# Side-chain changes in a nanobody designed against an Smr domain-containing protein

The target was an Smr domain-containing protein from Verrucomicrobiota, possibly a single domain of it: MSTIRTFNVEAALPSLDEARRAVIEEIRNAKRSGARVLKVIHGYGSSGKGGVLGVGLRKSFGLRKKEGVIRDFIAGEDFTIFNETVLDLLEAVPDLRGDPDLGATNEGVTVLWLK

The starting binder was a nanobody (VHH), numbered sequentially along the chain: QVQLVESGGGMVQPGGSLRLSCAASGFTFDDDFLSWVRRAPGKGPEWVSVINEISGVISYADSVEGRFTISRDNAKNTLYLQMNSLKPEDTALYYCARLAFIGNKIRSYWGQGTQVTVSS

Folding the sequences together gives this model.
Amino acid sequence: MSTIRTFNVEAALPSLDEARRAVIEEIRNAKRSGARVLKVIHGYGSSGKGGVLGVGLRKSFGLRKKEGVIRDFIAGEDFTIFNETVLDLLEAVPDLRGDPDLGATNEGVTVLWLK
Amino acid sequence: QVQLVESGGGMVQPGGSLRLSCAASGFTFDDDFLSWVRRAPGKGPEWVSVINEISGVISYADSVEGRFTISRDNAKNTLYLQMNSLKPEDTALYYCARLAFIGNKIRSYWGQGTQVTVSS
């Protein structure tokens, strides 16, 4: 049982609607498995499509936060120790402290704080 | 008792180089985050560079990437910042900072800072 799960939604080259539905289902699966963090790999492509996924999915994550489905989310470029939300998350989820994306400004990832 | 003491600041011309040092005592460079943070006149703190000692990841602020290099010497318990191609906008008080986890709580430790002035 992993406290941190990773989901690569971009690999299948989905439409935004397909990606949104896949991530919503993965959030459910991760919460049922007891995960506290879900890292969503959506890409940040120079081709344009990866960037559309990131923007659209982050909008959807904002709604999931408002609904209480997730506690919060952090764009990969903001996943640094200089973000107070990240510091709170690192206190709650110790295994994330050594995560390779922490501090790497990976715009192709969004970190979901599930619970 | 954790202590951090910065040195190596000074006045340089644009395009010049400086190497900052941060002598550390009271801890080892394990399981923490080591960083340089700067504060320009009239501005709030701006992070410059970080070593995540847990993952080994090193990161830089966009404004200094390619010009500055963070490193450490574990035998001397010292953190360094090599600053090349310095610009007037790099003028600031530079702090060495450590973020450590004590249990699940975060504590930050800061030095007194060393002044870097880049001007013609």
């Amino acid at each position: 049982m992993s406290t941190i799960r990773t989901f690569n939604v971009e690999a299948a080259l989905p439409s935004l609607d397909e990606a949104r539905r896949a991530v919503i289902e993965e959030i459910r699966n991760a919460k049922r498995s007891g995960a506290r963090v879900l890292k969503v790999i959506h890409g940040y492509g120079s081709s344009g499509k990866g960037g559309v996924l990131g923007v659209g999915l982050r909008k959807s994550f904002g709604l999931r936060k408002k609904e209480g489905v997730i506690r919060d989310f952090i764009a990969g470029e903001d996943f640094t120790i200089f973000n107070e939300t990240v510091l709170d998350l690192l206190e709650a989820v110790p295994d994330l402290r050594g995560d390779p994306d922490l501090g790497a400004t990976n715009e192709g990832v969004t970190v979901l704080w599930l619970k | 008792q954790v202590q951090l003491v910065e040195s190596g600041g000074g006045m340089v011309q644009p395009g010049g180089s400086l190497r900052l040092s941060c002598a550390a005592s009271g801890f080892t460079f394990d399981d923490d985050f080591l960083s340089w943070v700067r504060r320009a006149p009239g501005k709030g703190p701006e992070w410059v560079s970080v070593i995540n000692e847990i993952s080994g990841v090193i990161s830089y602020a966009d404004s200094v990437e390619g010009r500055f290099t963070i490193s450490r010497d574990n035998a001397k318990n010292t953190l360094y910042l090599q600053m090349n191609s310095l610009k007037p906008e790099d003028t600031a008080l530079y702090y060495c900072a450590r973020l450590a986890f004590i249990g699940n709580k975060i504590r930050s430790y800061w030095g007194q800072g060393t002044q870097v002035t880049v001007s013609s």

The site comprised target residues in loops (Thr80 to Phe82, Asp99, Pro100 and Leu102 to Ala104) and in helices (Leu87, Leu90, Glu91, Arg97 and Gly98). Each mutant was made from the best design so far, the current lead, and compared with it. All structures and outcomes were predicted by computation, and none was checked by experiment.

## CDR3 and its neighbouring loops

The first mutant combined F101E and K105R in CDR3, where Phe101 lay against target Leu90 and Arg97 and Lys105 formed a salt bridge with target Glu91. It ranked lower than the start and could not be placed reliably on the target. Glutamate probably suited the leucine poorly, although the two changes were not separated.

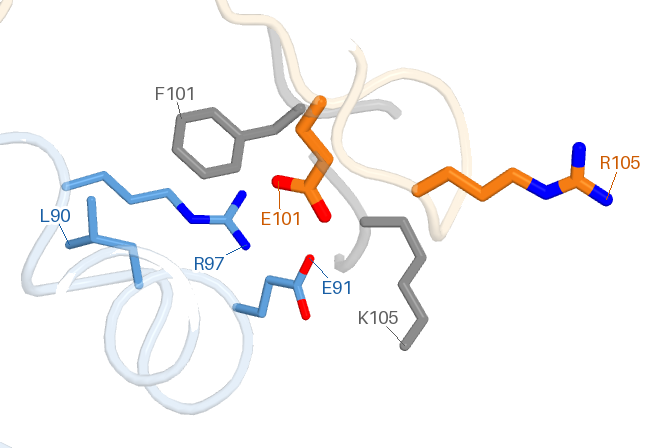
F101E and K105R, overlaid on the earlier pose near target Leu90, Glu91 and Arg97, with old side chains gray, new ones orange and target residues blue. These views use one predicted model apiece and draw its polar contacts as dashes; the text follows the consensus of the predictions, so the two can differ.

S35T in CDR1 was paired with E53L in CDR2. Ser35 only grazed target Phe82, and Glu53 had no consistent partner. The mutant ranked higher and became the current lead. Thr35 also grazed Phe82 and Leu53 made no lasting contact, so the contacts did not explain the gain.

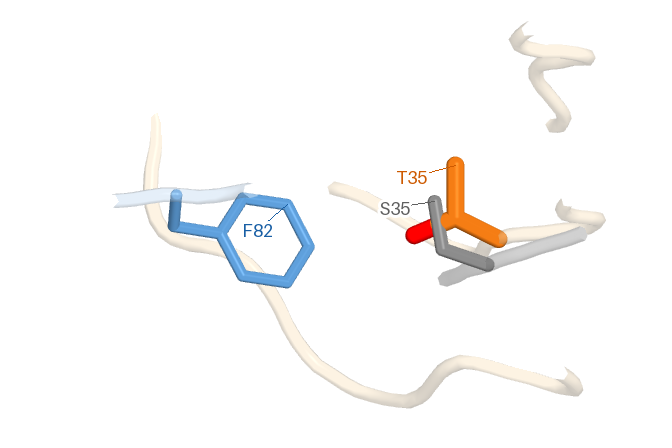
S35T beside target Phe82.

I54D and N104L replaced CDR2 Ile54, which rested on target Arg97 and Gly98, and CDR3 Asn104, which brushed target Glu91, Pro94 and Arg97. This pair ranked far lower, with no dependable model of the complex. Either the loss of nonpolar packing at position 54 or a leucine beside charged residues could have contributed.

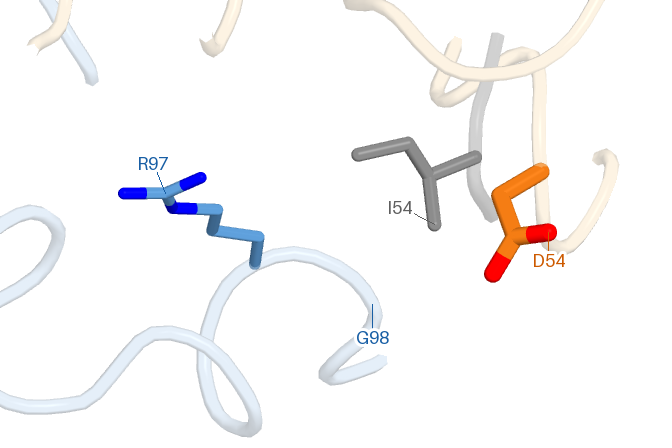
I54D beside target Arg97 and Gly98.

K105L removed a lysine that, in the current lead, made only marginal contact with target Glu91. The result ranked lower. Leu105 was equally peripheral, and binder Val50 lost its contact with target Ile81. A positive charge near the glutamate may have helped even without a close salt bridge.

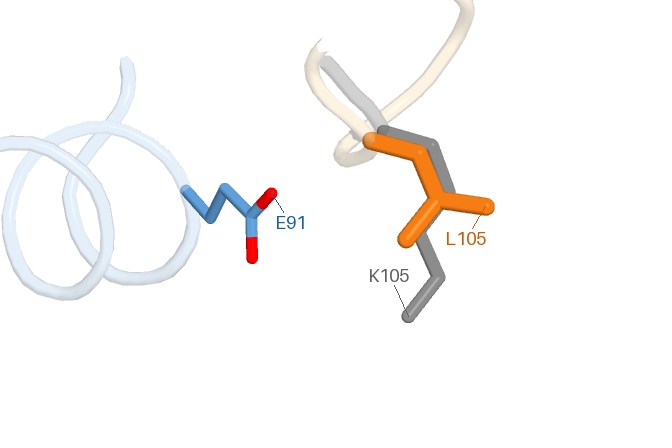
K105L beside target Glu91.

I54Y, S59T and F101S were made together. Ile54 contacted target Arg97 and Gly98, Ser59 hydrogen-bonded to the backbone of target Gly103, and Phe101 covered target Leu90, Glu91 and Arg97. The combination ranked lower. Tyr54 kept only Arg97, Thr59 touched Gly103 without the hydrogen bond, and Ser101 hydrogen-bonded to Arg97. Binder Phe33 and Ile106 picked up target Leu90, but contacts with target Leu87 and Pro100 were lost. The new interactions apparently did not repay those given up.

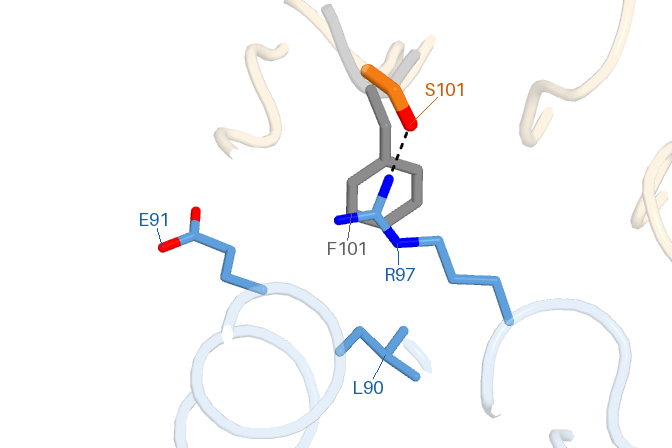
F101S beside target Leu90, Glu91 and Arg97.

S55Y and F101Y put tyrosines in place of Ser55, which sat against target Gly98, and Phe101, on target Leu90, Glu91 and Arg97. The mutant ranked far lower, and its position on the target was uncertain. There may have been too little room for a ring at position 55 or for an added hydroxyl at position 101.

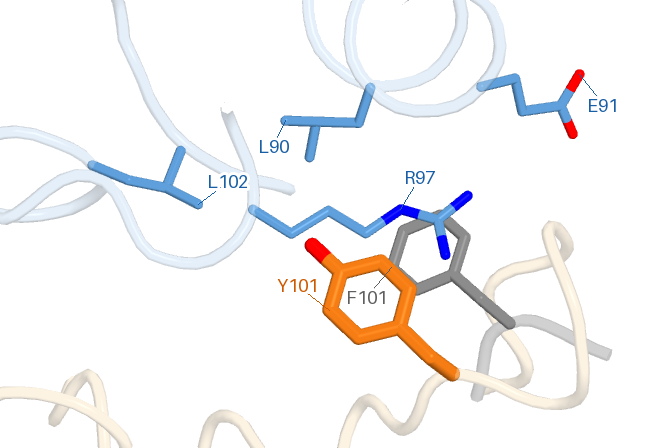
F101Y among target Leu90, Glu91, Arg97 and Leu102.

T35S and N104D altered two fringe residues, Thr35 near target Phe82 and Asn104 near target Glu91, Pro94 and Arg97. Together they ranked lower. Ser35 still skimmed Phe82, and Asp104 remained loosely beside Glu91 and Arg97. Repulsion between the aspartate and Glu91 was a possible cause, but neither change was isolated.

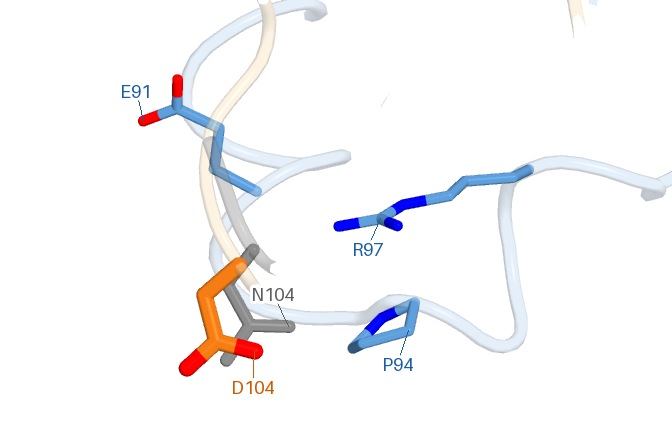
N104D beside target Glu91, Pro94 and Arg97.

I106P replaced a CDR3 isoleucine that leaned on target Leu87 and Glu91 and hydrogen-bonded to Glu91 through its backbone. It ranked higher and was carried forward. Pro106 itself hardly reached Glu91, but binder Asn104 gained hydrogen bonds to target Arg97 and the Glu91 backbone, and binder Lys105 settled against Glu91. Proline restricts the backbone and may have held the loop in a shape that presented these neighbours better.

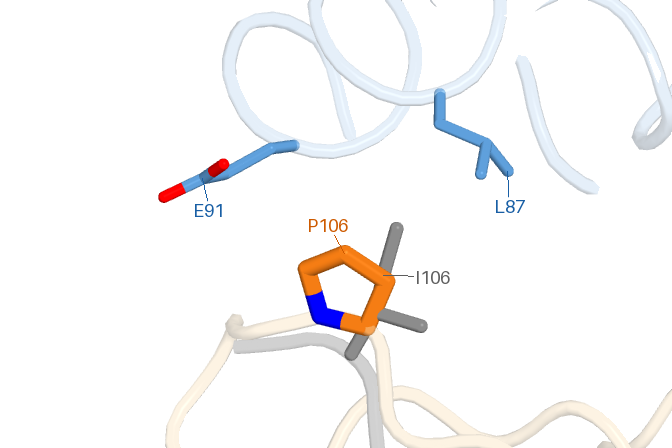
I106P beside target Leu87 and Glu91.

## The aromatic residues of CDR1 and CDR3

F33R, T35I and F101N changed Phe33, which contacted target Ile81 and Leu102; Thr35, at the edge of target Ile81 and Phe82; and Phe101, on target Leu90 and Arg97. This mutant ranked far lower than the current lead and gave no trustworthy complex. Exchanging two rings for polar side chains probably left the target's hydrophobic residues poorly covered.

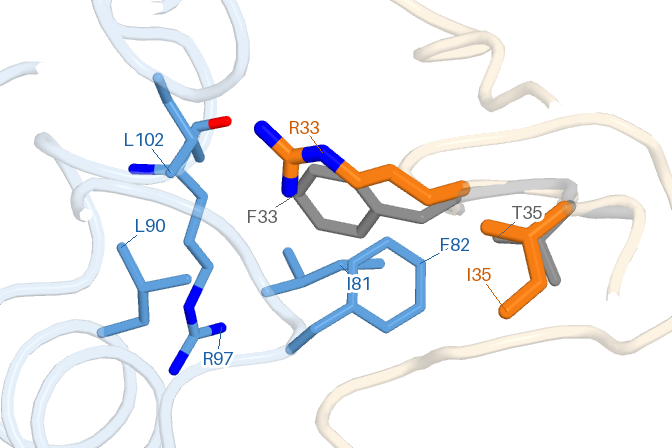
F33R and T35I, overlaid on the earlier pose near target Ile81, Phe82, Leu90, Arg97 and Leu102.

F33W alone enlarged the ring lying against target Ile81 and Leu102. It ranked far lower. Trp33 kept both contacts and added target Arg97, but binder Val50 lost its packing with target Phe82, as did binder Lys105 with target Glu91. The bulkier indole may have disturbed the fit elsewhere in the interface.

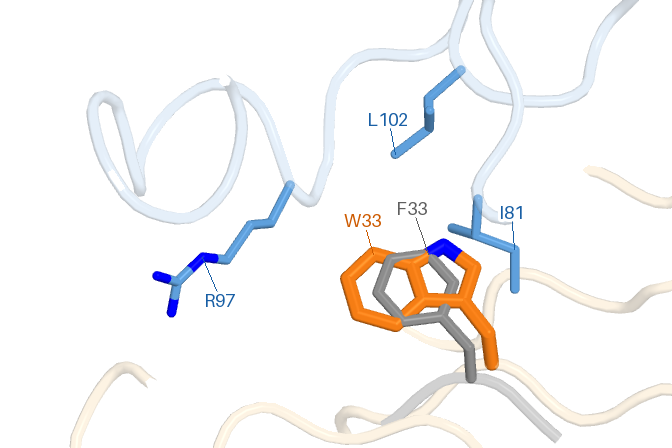
F33W beside target Ile81, Arg97 and Leu102.

F101R, also a single change, replaced the ring resting on target Leu90 and Arg97. The mutant ranked far lower, and no binding geometry could be assigned with confidence. Arginine presumably gave up nonpolar contact with the leucine while bringing a like charge close to Arg97.

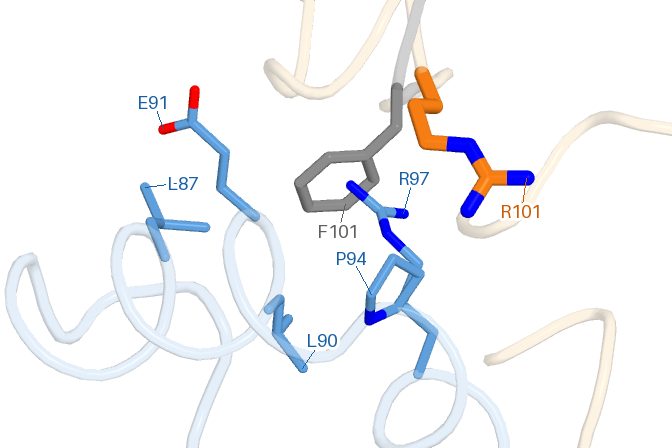
F101R among target Leu87, Leu90, Glu91, Pro94 and Arg97.

## CDR2 and the surrounding positions

T35S, N52Y and N104G were combined next. Thr35 lightly touched target Ile81 and Phe82, Asn52 hydrogen-bonded to the backbone of target Arg97, and Asn104 bonded to target Arg97 and the Glu91 backbone. The mutant ranked higher, and all three changes entered the current lead. Tyr52 hydrogen-bonded to the backbone of target Ile81 and lay against Ile81, Leu102 and Gly103, whereas Ser35 and Gly104 made only faint contacts. Binder Phe33 gained target Arg97 and binder Val57 gained target Gly103, while binder Ser55 drew away from target Gly98. The tyrosine, bridging two target loops, was a plausible source of the gain, although this mutant alone could not establish that.

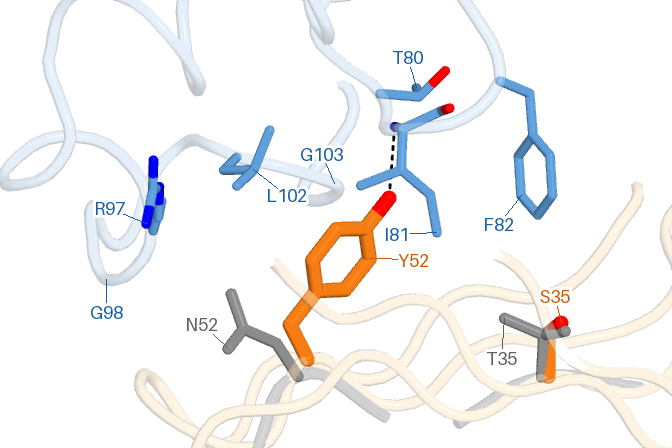
N52Y and T35S among target Ile81, Phe82, Arg97, Leu102 and Gly103.

S35V, V50I and F101W enlarged Ser35 and Val50, respectively near and against target Phe82, and Phe101, on target Leu90, Glu91 and Arg97. The result ranked far lower and lacked a well-defined placement. Crowding was a reasonable explanation, but it could not be traced to one position.

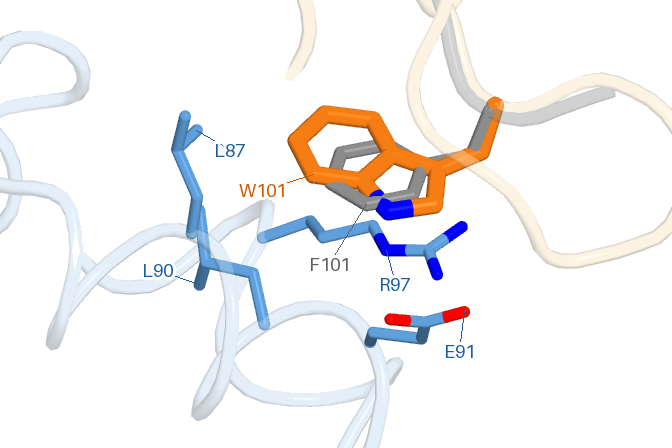
F101W among target Leu87, Leu90, Glu91 and Arg97.

I54D was then made on its own, removing the isoleucine that covered target Arg97 and Gly98. It ranked lower. Asp54 retained only Gly98 and formed no salt bridge with the arginine, suggesting that nonpolar contact served this position better than an opposite charge.

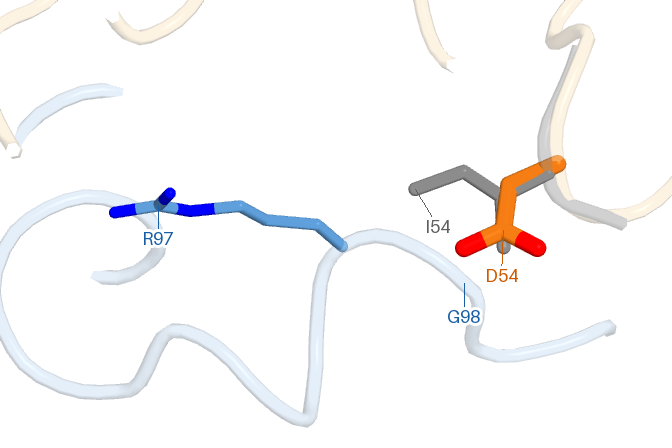
I54D with target Arg97 and Gly98.

Y52M replaced the tyrosine that spanned target Ile81, Leu102 and Gly103. This single change ranked far lower. Met52 still reached Leu102 and Gly103 but lost both the packing and the hydrogen bond with Ile81. That supported the inference that the tyrosine's link to Ile81 was important, since methionine offers neither a ring nor a hydroxyl.

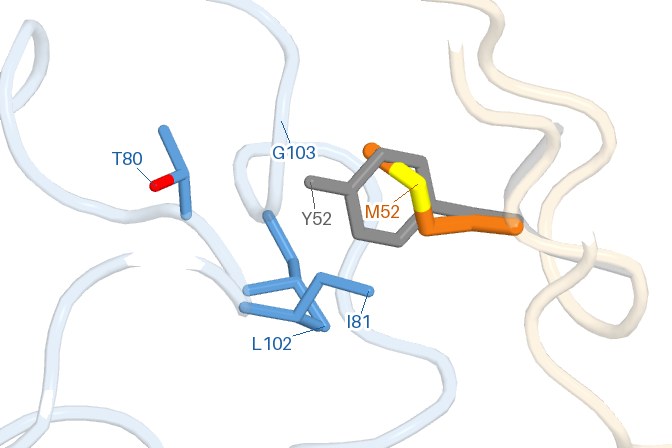
Y52M beside target Thr80, Ile81, Leu102 and Gly103.

S55M and S59D changed two serines with only glancing contacts, Ser55 to target Gly98, Asp99 and Pro100, and Ser59 to target Gly103. The pair ranked far lower, without a reliable arrangement of the two proteins. Such light contacts did not explain the drop, though added bulk or charge may have been hard to accommodate near the target backbone.

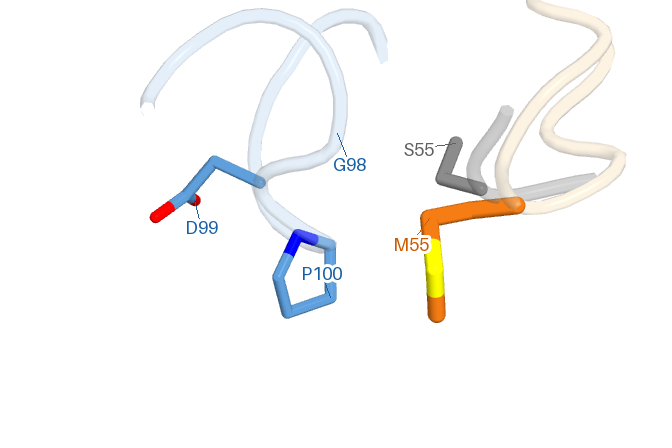
S55M beside target Gly98, Asp99 and Pro100.

Y52H, I54T and V57L altered Tyr52, on target Ile81, Leu102 and Gly103; Ile54, on target Arg97 and Gly98; and Val57, on target Pro100, Gly103 and Ala104. The mutant ranked lower. His52 turned to Arg97 and hydrogen-bonded to its backbone, Thr54 had no stable partner, and Leu57 met Gly98 and Pro100. Binder Asp31 gained a salt bridge with target Arg97, and binder Val37 and Ser59 closed on target Phe82 and Gly103, respectively. These additions seemingly did not offset the lost CDR2 contacts.

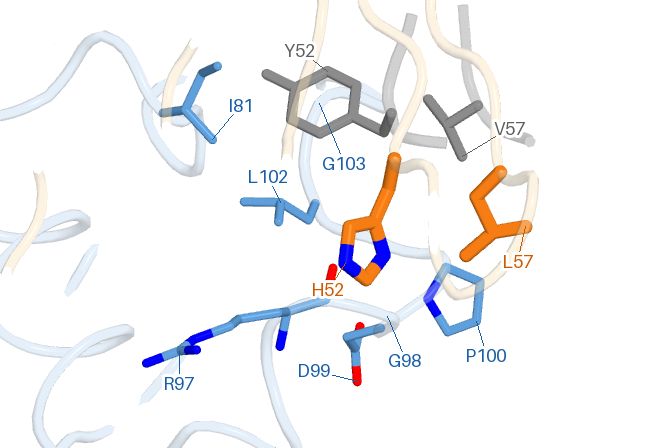
Y52H and V57L among target Ile81, Arg97, Gly98, Pro100, Leu102 and Gly103.

## The interface as a whole

The best design was the T35S, N52Y and N104G mutant, which ranked far higher than the start. With position 35 back at serine, it differed from the start by N52Y, E53L, N104G and I106P, and its interface was predicted with confidence.

Its sequence was: QVQLVESGGGMVQPGGSLRLSCAASGFTFDDDFLSWVRRAPGKGPEWVSVIYLISGVISYADSVEGRFTISRDNAKNTLYLQMNSLKPEDTALYYCARLAFIGGKPRSYWGQGTQVTVSS

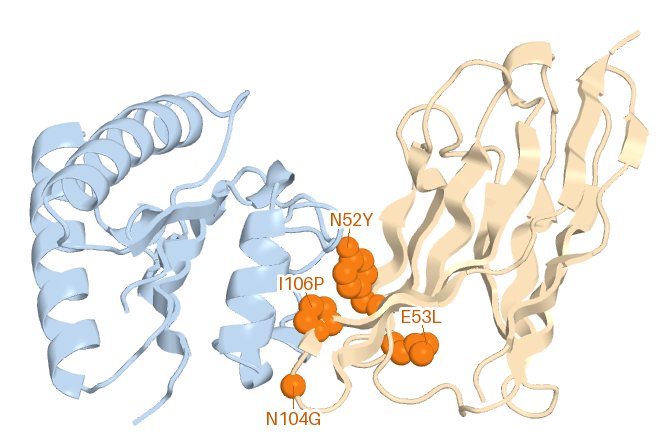
The final complex, with the target pale blue, the binder pale orange and side chains that differ from the start as orange spheres.

The predictions favored a largely nonpolar binder surface built around three aromatic residues: Phe33 against target Ile81, Arg97 and Leu102; Tyr52 joining target Ile81 to Leu102 and Gly103; and Phe101 over target Leu90, Glu91 and Arg97. Around them, binder Trp47 and Val50 covered target Phe82, Leu99 met target Ile81, Ile54 lay on target Arg97 and Gly98, and Val57 rested on target Pro100, Gly103 and Ala104. In CDR3, they favored a lysine at position 105 to pair with target Glu91, followed by a proline.

Single changes argued against tryptophan at binder position 33, methionine at 52, aspartate at 54, arginine at 101 and leucine at 105. Every mutant that replaced Phe101 or enlarged Ser55 or Ser59 also ranked lower, although most carried other changes. Overall, the predictions favored closely fitting rings and aliphatic side chains in the core, with no added charge there and small residues kept at positions 55 and 59.